The target is an amidohydrolase, or possibly one domain of it, from a Deltaproteobacteria bacterium. The site is a mostly helical surface with adjoining loops, where aromatic and aliphatic side chains lie among charged ones.

Target sequence: MRFFGRRRGRILGFGWSDPNLGIQKAKDEVKRCIDEFGFYGVKLNGAQNDYSIDDPKLRLPLVEEIAKAGKILALHVGADGYERTHPFRVGKIAKRLPELPILMVHMGGASFQDLSGAAIEIAGEHSNLTLIGSAIRSIPILRSIRALGASRVCFGSDTPFELMHVELAKYRALLEGEVMEAEKERILGGNIAWLFRLGP

The binder is a nanobody that starts as: QVQLVESGGGLVQPGGRLRLSCAASGFTVSDAYTQWYRQSPGTERELVAAIYKTLRFPDYGDSVKGRFTISRDNAKTTVYLEMNSLKPEDTATYYCSAWYRGDEYWGRGTQVTVSS

Folding the sequences together gives this model.
Amino acid sequence: MRFFGRRRGRILGFGWSDPNLGIQKAKDEVKRCIDEFGFYGVKLNGAQNDYSIDDPKLRLPLVEEIAKAGKILALHVGADGYERTHPFRVGKIAKRLPELPILMVHMGGASFQDLSGAAIEIAGEHSNLTLIGSAIRSIPILRSIRALGASRVCFGSDTPFELMHVELAKYRALLEGEVMEAEKERILGGNIAWLFRLGP
Amino acid sequence: QVQLVESGGGLVQPGGRLRLSCAASGFTVSDAYTQWYRQSPGTERELVAAIYKTLRFPDYGDSVKGRFTISRDNAKTTVYLEMNSLKPEDTATYYCSAWYRGDEYWGRGTQVTVSS
Repeated sequence: MRFFGRRRGRILGFGWSDPNLGIQKAKDEVKRCIDEFGFYGVKLNGAQNDYSIDDPKLRLPLVEEIAKAGKILALHVGADGYERTHPFRVGKIAKRLPELPILMVHMGGASFQDLSGAAIEIAGEHSNLTLIGSAIRSIPILRSIRALGASRVCFGSDTPFELMHVELAKYRALLEGEVMEAEKERILGGNIAWLFRLGP
Repeated sequence: QVQLVESGGGLVQPGGRLRLSCAASGFTVSDAYTQWYRQSPGTERELVAAIYKTLRFPDYGDSVKGRFTISRDNAKTTVYLEMNSLKPEDTATYYCSAWYRGDEYWGRGTQVTVSS
């Protein structure tokens, strides 16, 4: 599940790395994603790759390489592998590396159960956390905006598992009358553009 | 030393109620995130309820929403799980866990059995 944005007709990508394949191999893939492919960051998914996102032996050294490169970390944060991807595990990373922008992909969802309360709580404690509202129920999205502000929440479609245009329509309907137009534009794209330093 | 001790489990009939307690020692419960999990033999552990520092948005498993309530008493250093309208599928070992200063702690669990 890779996150993408659009800029000047281009699709902007995130690299993927699995530290369970060896820490040096994972570090080499991070560098390759940044240097050779021009990716804006790296996504880690402990649920699909069977690892805890805050494991100090494997994940923290890799995350430090991403931070050292001045890039963005995207984490699968959901209930679908919740022991490994629990929102609280993000807090340890955020505290250790407060200058690292971190995207909490799915904001505690990706399953029938959701941990959106934990995601909101941890994001409230660490200003470098931003929630990506893909694969999550609608009410948690509104709760996140009210608790954290519109600058801390981003649209996400979970493409290709969901249809981009359908999820975008869902967000437009959800936000109607709930936020100001400037806030809506930030949630639908402006926040992610700012984080990636893409400019207007 | 951080410790969590669950109590209040037992045998109850369908439609009955129980109150589980998680007595915490070695830390301040208002500085921790506390959760209840449950597990039946041969199944994966599942989240039942979670309570956080701000108390704004507790989380509940979908199968228990509307029937179970998590709460915290700071003076007694205890987290509770009020369980109403109990069903046979609620039968499990219930575990308290806490996240405190970046570390995860678990109790030994208490058995809940819902049976005629």

All structures here are computed, as is every verdict on whether a mutation strengthens, weakens or maintains binding; nothing is measured. Numbering runs sequentially along each chain and follows no antibody scheme. Each variant is built on and compared with the current lead, initially the starting design.

Q: Binder Gln35 in CDR1 hydrogen-bonds to target His86. Binder Tyr52 in CDR2 lies against target Gly117, Ala118 and Glu121 and hydrogen-bonds to the Ala118 backbone. What does p.Gln35Tyr/p.Tyr52Phe do?

A: It is predicted to bind worse and is dropped. Tyr35 meets target Phe88 and Phe52 keeps Gly117 and Glu121, but their predecessors' hydrogen bonds disappear. Elsewhere, binder Tyr37 gains a hydrogen bond to target Tyr82, and binder Leu47 leaves target Leu115. The lost polar contacts may be responsible, though neither mutation can be singled out.

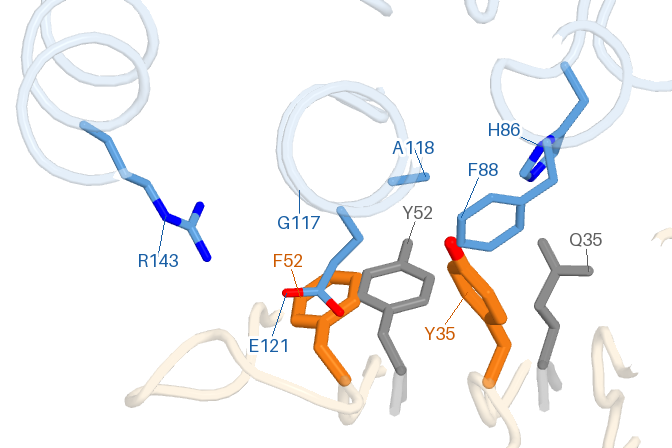
Close-up of p.Gln35Tyr/p.Tyr52Phe, with old side chains in gray, new ones in orange and target residues, including His86, Phe88 and Ala118, in blue. In every panel, a dashed line is a polar contact in that particular model; the description keeps to bonds found in a majority of the models.

Q: Binder Leu55 in CDR2 has no stable partner, and Gly102 in CDR3 only grazes target Lys92. How does p.Leu55Tyr/p.Gly102Leu fare?

A: It outperforms the starting design in silico and becomes the current lead. Tyr55 rests on target Gly117 and Ile120, with a backbone hydrogen bond to Glu121, while Leu102 reaches target Gly91, Lys92 and Lys95. The larger side chains probably cover unused surface, and either could supply the gain.

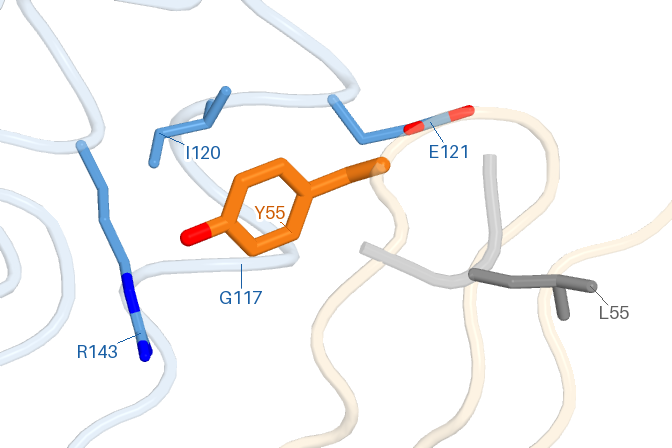
The p.Leu55Tyr site beside target Gly117, Ile120, Glu121 and Arg143, with the old binder overlaid on the new pose.

Q: Binder Asp59 in CDR2 sits near another negative charge, target Asp114. What follows from p.Asp59Ile?

A: The mutation is expected to hurt badly and is not kept. Ile59 hardly reaches Asp114, and binder Leu47 loses touch with target Tyr82. These contacts do not explain so large a drop, since removing a repulsion would ordinarily help.

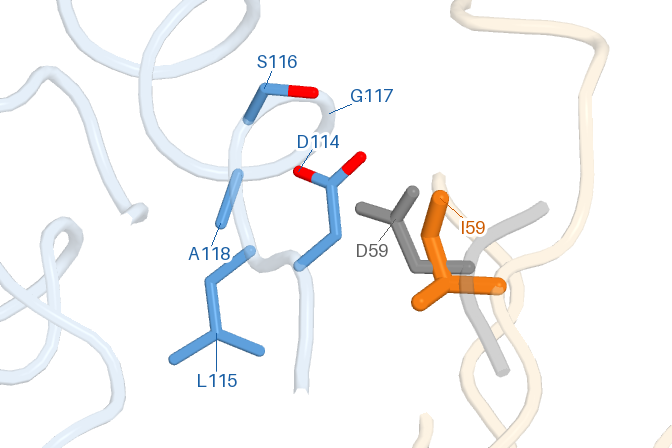
View of p.Asp59Ile with the target stretch from Asp114 to Ala118.

Q: What about p.Tyr52His, at the CDR2 position covering target Gly117, Ala118 and Glu121?

A: Predicted binding is about the same, so Tyr52 stays. His52 retains only Gly117, and binder Leu47 leaves target Tyr82. Meanwhile, binder Arg45 gains a backbone hydrogen bond to Tyr82, and binder Lys53 and Tyr55 settle against target Glu121 and Ala147, respectively. A smaller aromatic ring seems adequate, perhaps helped by these adjustments.

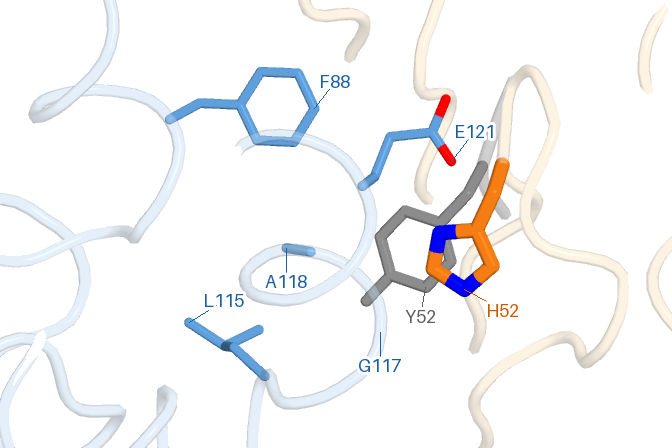
The mutation p.Tyr52His among target residues including Gly117, Ala118 and Glu121.

Q: Binder Tyr33 in CDR1 leans on target Phe88, while binder Asp59 neighbours target Asp114. What is the effect of p.Tyr33Arg/p.Asp59Ala?

A: By the model, this variant is far less likely to bind, and it is discarded. It cannot be placed reliably on the target, so its contacts are unknown. A charge beside the hydrophobic Phe88 could be costly, as could losing Asp59 again.

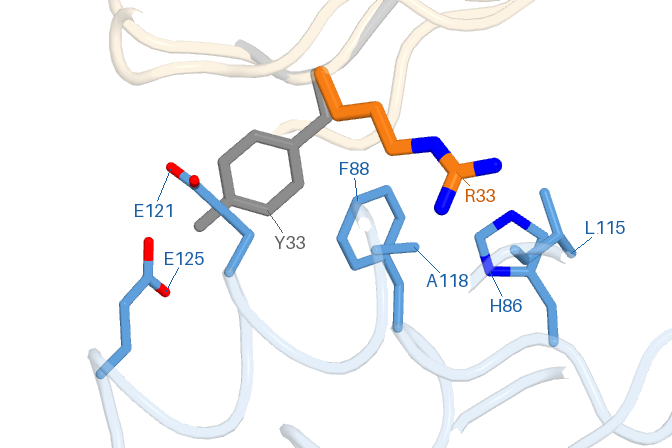
The p.Tyr33Arg site near target His86, Phe88 and Glu121, with the variant superimposed on the earlier design's pose.

Q: In CDR3, binder Trp99 presses against target Phe88 and Arg89. How does p.Trp99Val compare?

A: It is predicted to bind better and takes over as the current lead. Val99 has no persistent target contact in this model, while binder Lys53 gains packing against target Glu121. The contacts offer little explanation, but the bulky tryptophan may have hindered the fit of its surroundings.

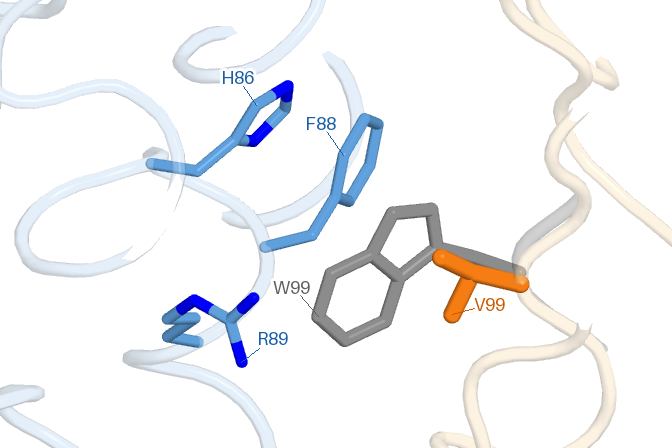
Close-up of p.Trp99Val with target His86, Phe88 and Arg89.

Q: Binder Tyr33 now touches target His86 and Phe88. What happens with p.Tyr33Met?

A: This mutation is expected to help and is carried forward. Met33 contacts a different patch, target Ala118, Glu121 and Ile122, while binder Tyr52 gives up its contact with Glu121. A flexible, nonpolar chain plausibly fits this helix face better than a rigid ring.

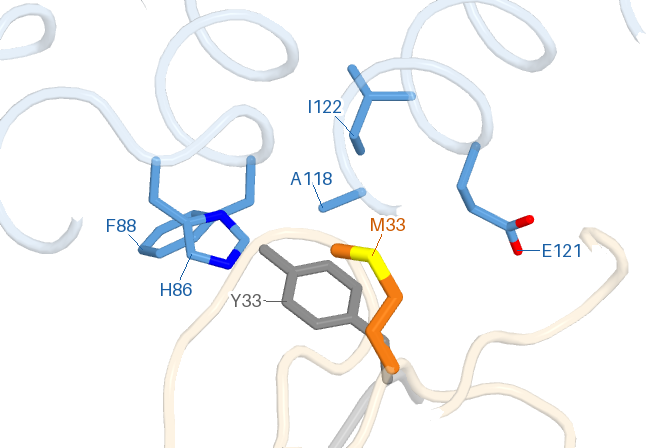
View of p.Tyr33Met with target His86, Phe88, Ala118, Glu121 and Ile122.

Q: Binder Tyr52 covers target Gly117 and Ala118 and hydrogen-bonds to the latter's backbone. What does p.Tyr52Thr bring?

A: It underperforms severely in silico, leaving the current lead in place. No trustworthy arrangement of the complex emerges. Since histidine was tolerated, the likely problem is the missing flat ring, for which a hydroxyl on a short chain is a poor substitute.

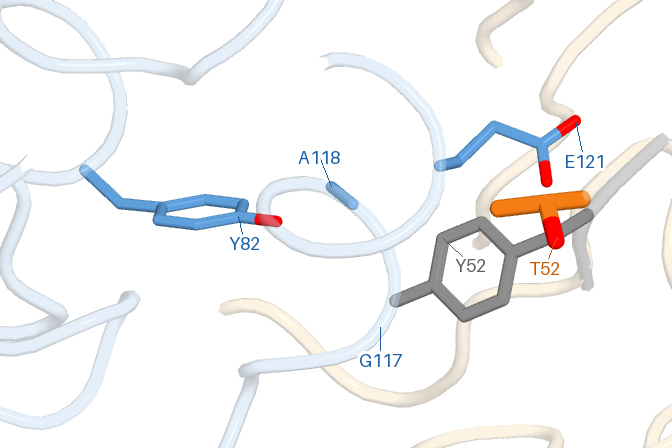
The p.Tyr52Thr variant set onto the earlier design's pose, with target Tyr82, Gly117, Ala118 and Glu121.

Q: Binder Tyr55 contacts target Gly117, Ile120 and Arg143, and its backbone hydrogen-bonds to Glu121. How does p.Tyr55Asn turn out?

A: The variant is predicted to bind worse, so tyrosine remains. Asn55 makes no lasting contact, and neighbouring binder Thr54 loses its hydrogen bonding to target Glu121. This suggests that the ring both supplies packing and holds CDR2 against the helix.

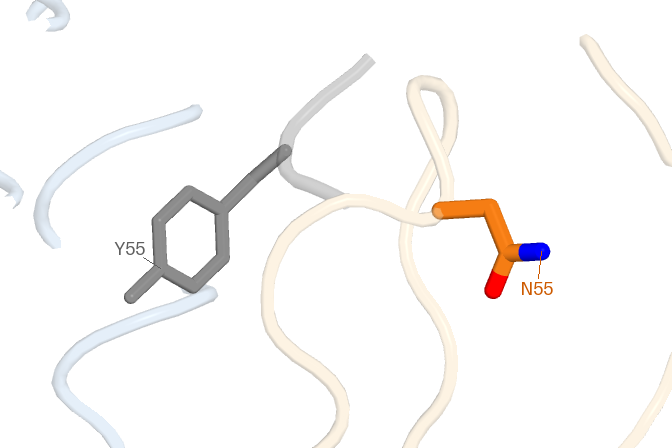
The p.Tyr55Asn site, with the old binder overlaid on the new pose.

Q: Binder Phe57 in CDR2 lies against target Arg143. What comes of p.Phe57Arg?

A: Binding becomes much less likely, by the model, and the mutation is rejected. There is no dependable structure to inspect, but repulsion between the new arginine and Arg143 is a reasonable guess.

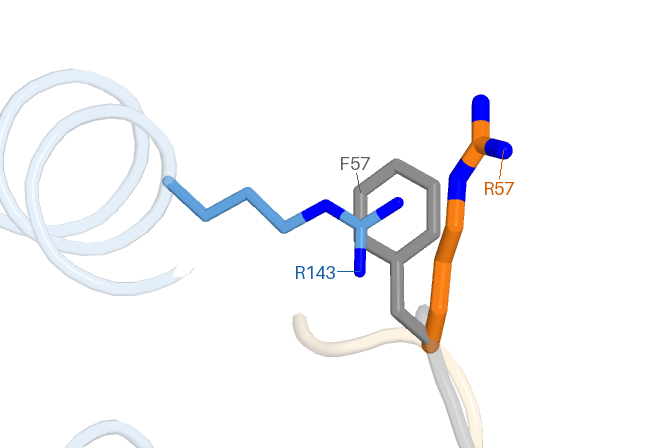
The p.Phe57Arg variant superimposed on the earlier design's pose, beside target Arg143.

Q: In the current lead, binder Val99 touches target Phe88. What does p.Val99Phe change?

A: The two designs perform about equally in silico, and valine is retained. Phe99 reaches target His86, Phe88 and Arg89. Binder Met33 shifts from target Ala118, Glu121 and Ile122 to His86 and Phe88, and binder Tyr52 regains Glu121. Gains and losses may cancel, with room here for phenylalanine but perhaps less for tryptophan.

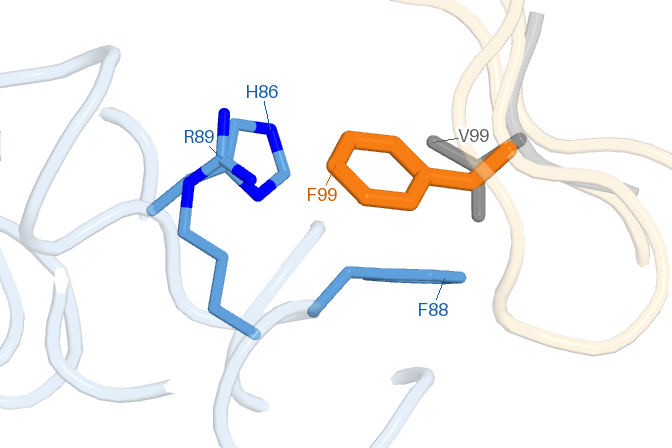
Close-up of p.Val99Phe with target His86, Phe88 and Arg89.

Q: What if p.Tyr52Ile puts an aliphatic chain where the binder's tyrosine meets target Gly117 and Ala118 and bonds to the Ala118 backbone?

A: It is predicted to bind far worse and is set aside. The model finds no convincing placement for it. Hydrophobicity alone appears insufficient: like threonine, isoleucine branches near the backbone and may fit poorly where a ring lies flat.

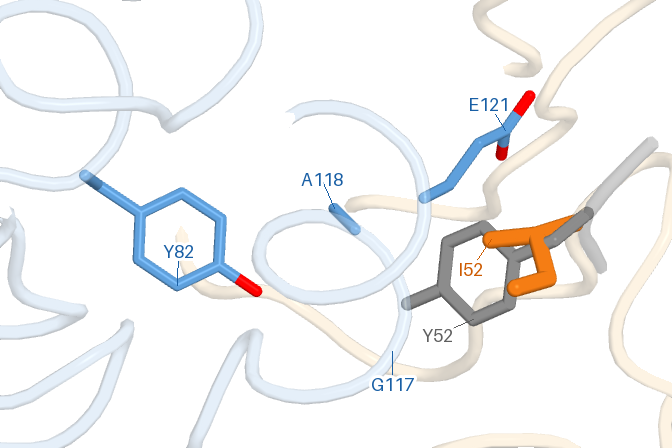
View of p.Tyr52Ile with target Tyr82, Gly117, Ala118 and Glu121.

Q: Binder Thr54 in CDR2 hydrogen-bonds to target Glu121 through its backbone and side chain. What is the result of p.Thr54Leu?

A: The mutation is expected to be roughly neutral and is not adopted. Leu54 preserves the backbone bond, which suggests that the threonine hydroxyl is dispensable.

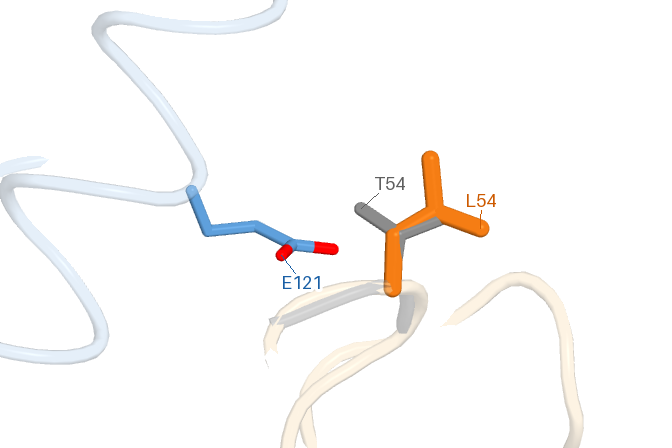
The mutation p.Thr54Leu next to target Glu121.

Q: Binder Phe57 rests on target Arg143, and binder Leu102 on target Gly91, Lys92 and Lys95. How does p.Phe57Tyr/p.Leu102Ala do?

A: It is about as likely to bind, by the model, and the current lead stands. Tyr57 keeps Arg143, while Ala102 only brushes target Phe88 and Lys92. Binder Tyr55 gains packing with target Glu121, binder Asp62 adds a backbone hydrogen bond to target Gln113, and binder Asp59 is no longer near target Asp114. Leu102 may contribute little, or the other changes may offset its loss.

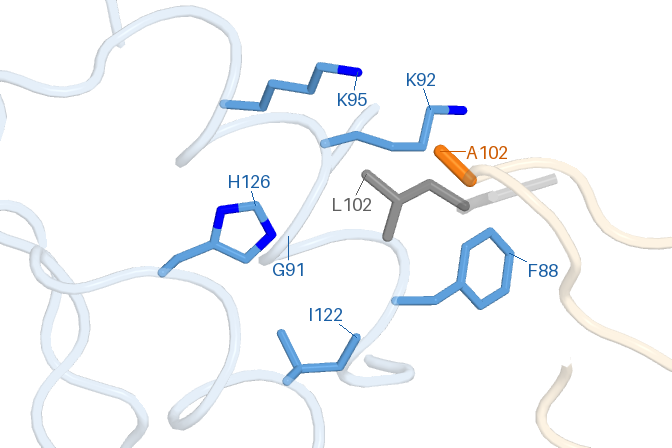
Close-up of p.Leu102Ala with target residues including Phe88, Gly91, Lys92 and Lys95.

Q: What happens when p.Phe57Ile replaces the binder ring that contacts target Arg143?

A: Predicted binding is essentially unchanged, and phenylalanine is kept. Ile57 still meets Arg143, although binder Tyr55 no longer does. An uncharged, fairly bulky side chain seems sufficient here, aromatic or not.

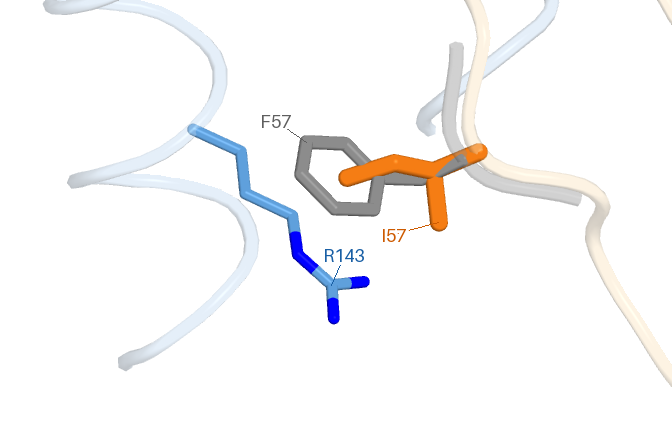
The mutation p.Phe57Ile beside target Arg143.

Q: Which design is best overall?

A: The one carrying p.Tyr33Met/p.Leu55Tyr/p.Trp99Val/p.Gly102Leu. It is predicted to bind far better than the starting design, and its interface is modelled with confidence.

Its sequence: QVQLVESGGGLVQPGGRLRLSCAASGFTVSDAMTQWYRQSPGTERELVAAIYKTYRFPDYGDSVKGRFTISRDNAKTTVYLEMNSLKPEDTATYYCSAVYRLDEYWGRGTQVTVSS

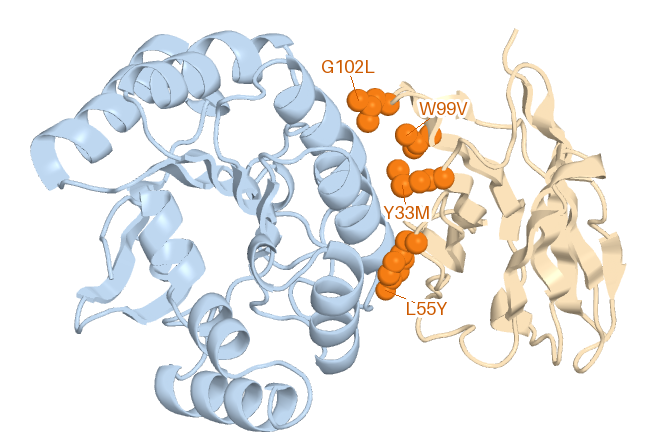
The whole final complex, with the target pale blue, the binder pale orange and side chains that differ from the start as orange spheres.

Q: What does this target want from a binder?

A: The predictions favor a CDR2 seated against the target helix around Gly117, with the backbone of binder residues 53 to 55 bonding to Glu121. They prefer a ring at binder position 52, either tyrosine or histidine, along with tyrosine at 55 and a bulky, uncharged residue at 57. Position 54 accepts threonine or leucine. Binder Asp59 is favored despite the nearby target Asp114, possibly because it hydrogen-bonds to the backbone of target Ser116 and Gly117, as seen in the final model.

Beyond CDR2, the models favor methionine at binder position 33 and valine or phenylalanine at 99, while the separate value of Leu102 is unresolved. Binder Gln35 bonds to target His86, and framework residues Tyr37 and Leu47 cover target Tyr82. Salt bridges, whose importance is untested, join binder Arg45, Lys53, Asp62 and Glu104 to target Glu83, Glu125, Arg137 and Arg89, respectively.

The predictions argue against threonine or isoleucine at binder position 52, asparagine at 55, arginine at 57, isoleucine at 59 and tryptophan at 99. They also disfavor p.Gln35Tyr/p.Tyr52Phe and p.Tyr33Arg/p.Asp59Ala, each judged only as a pair.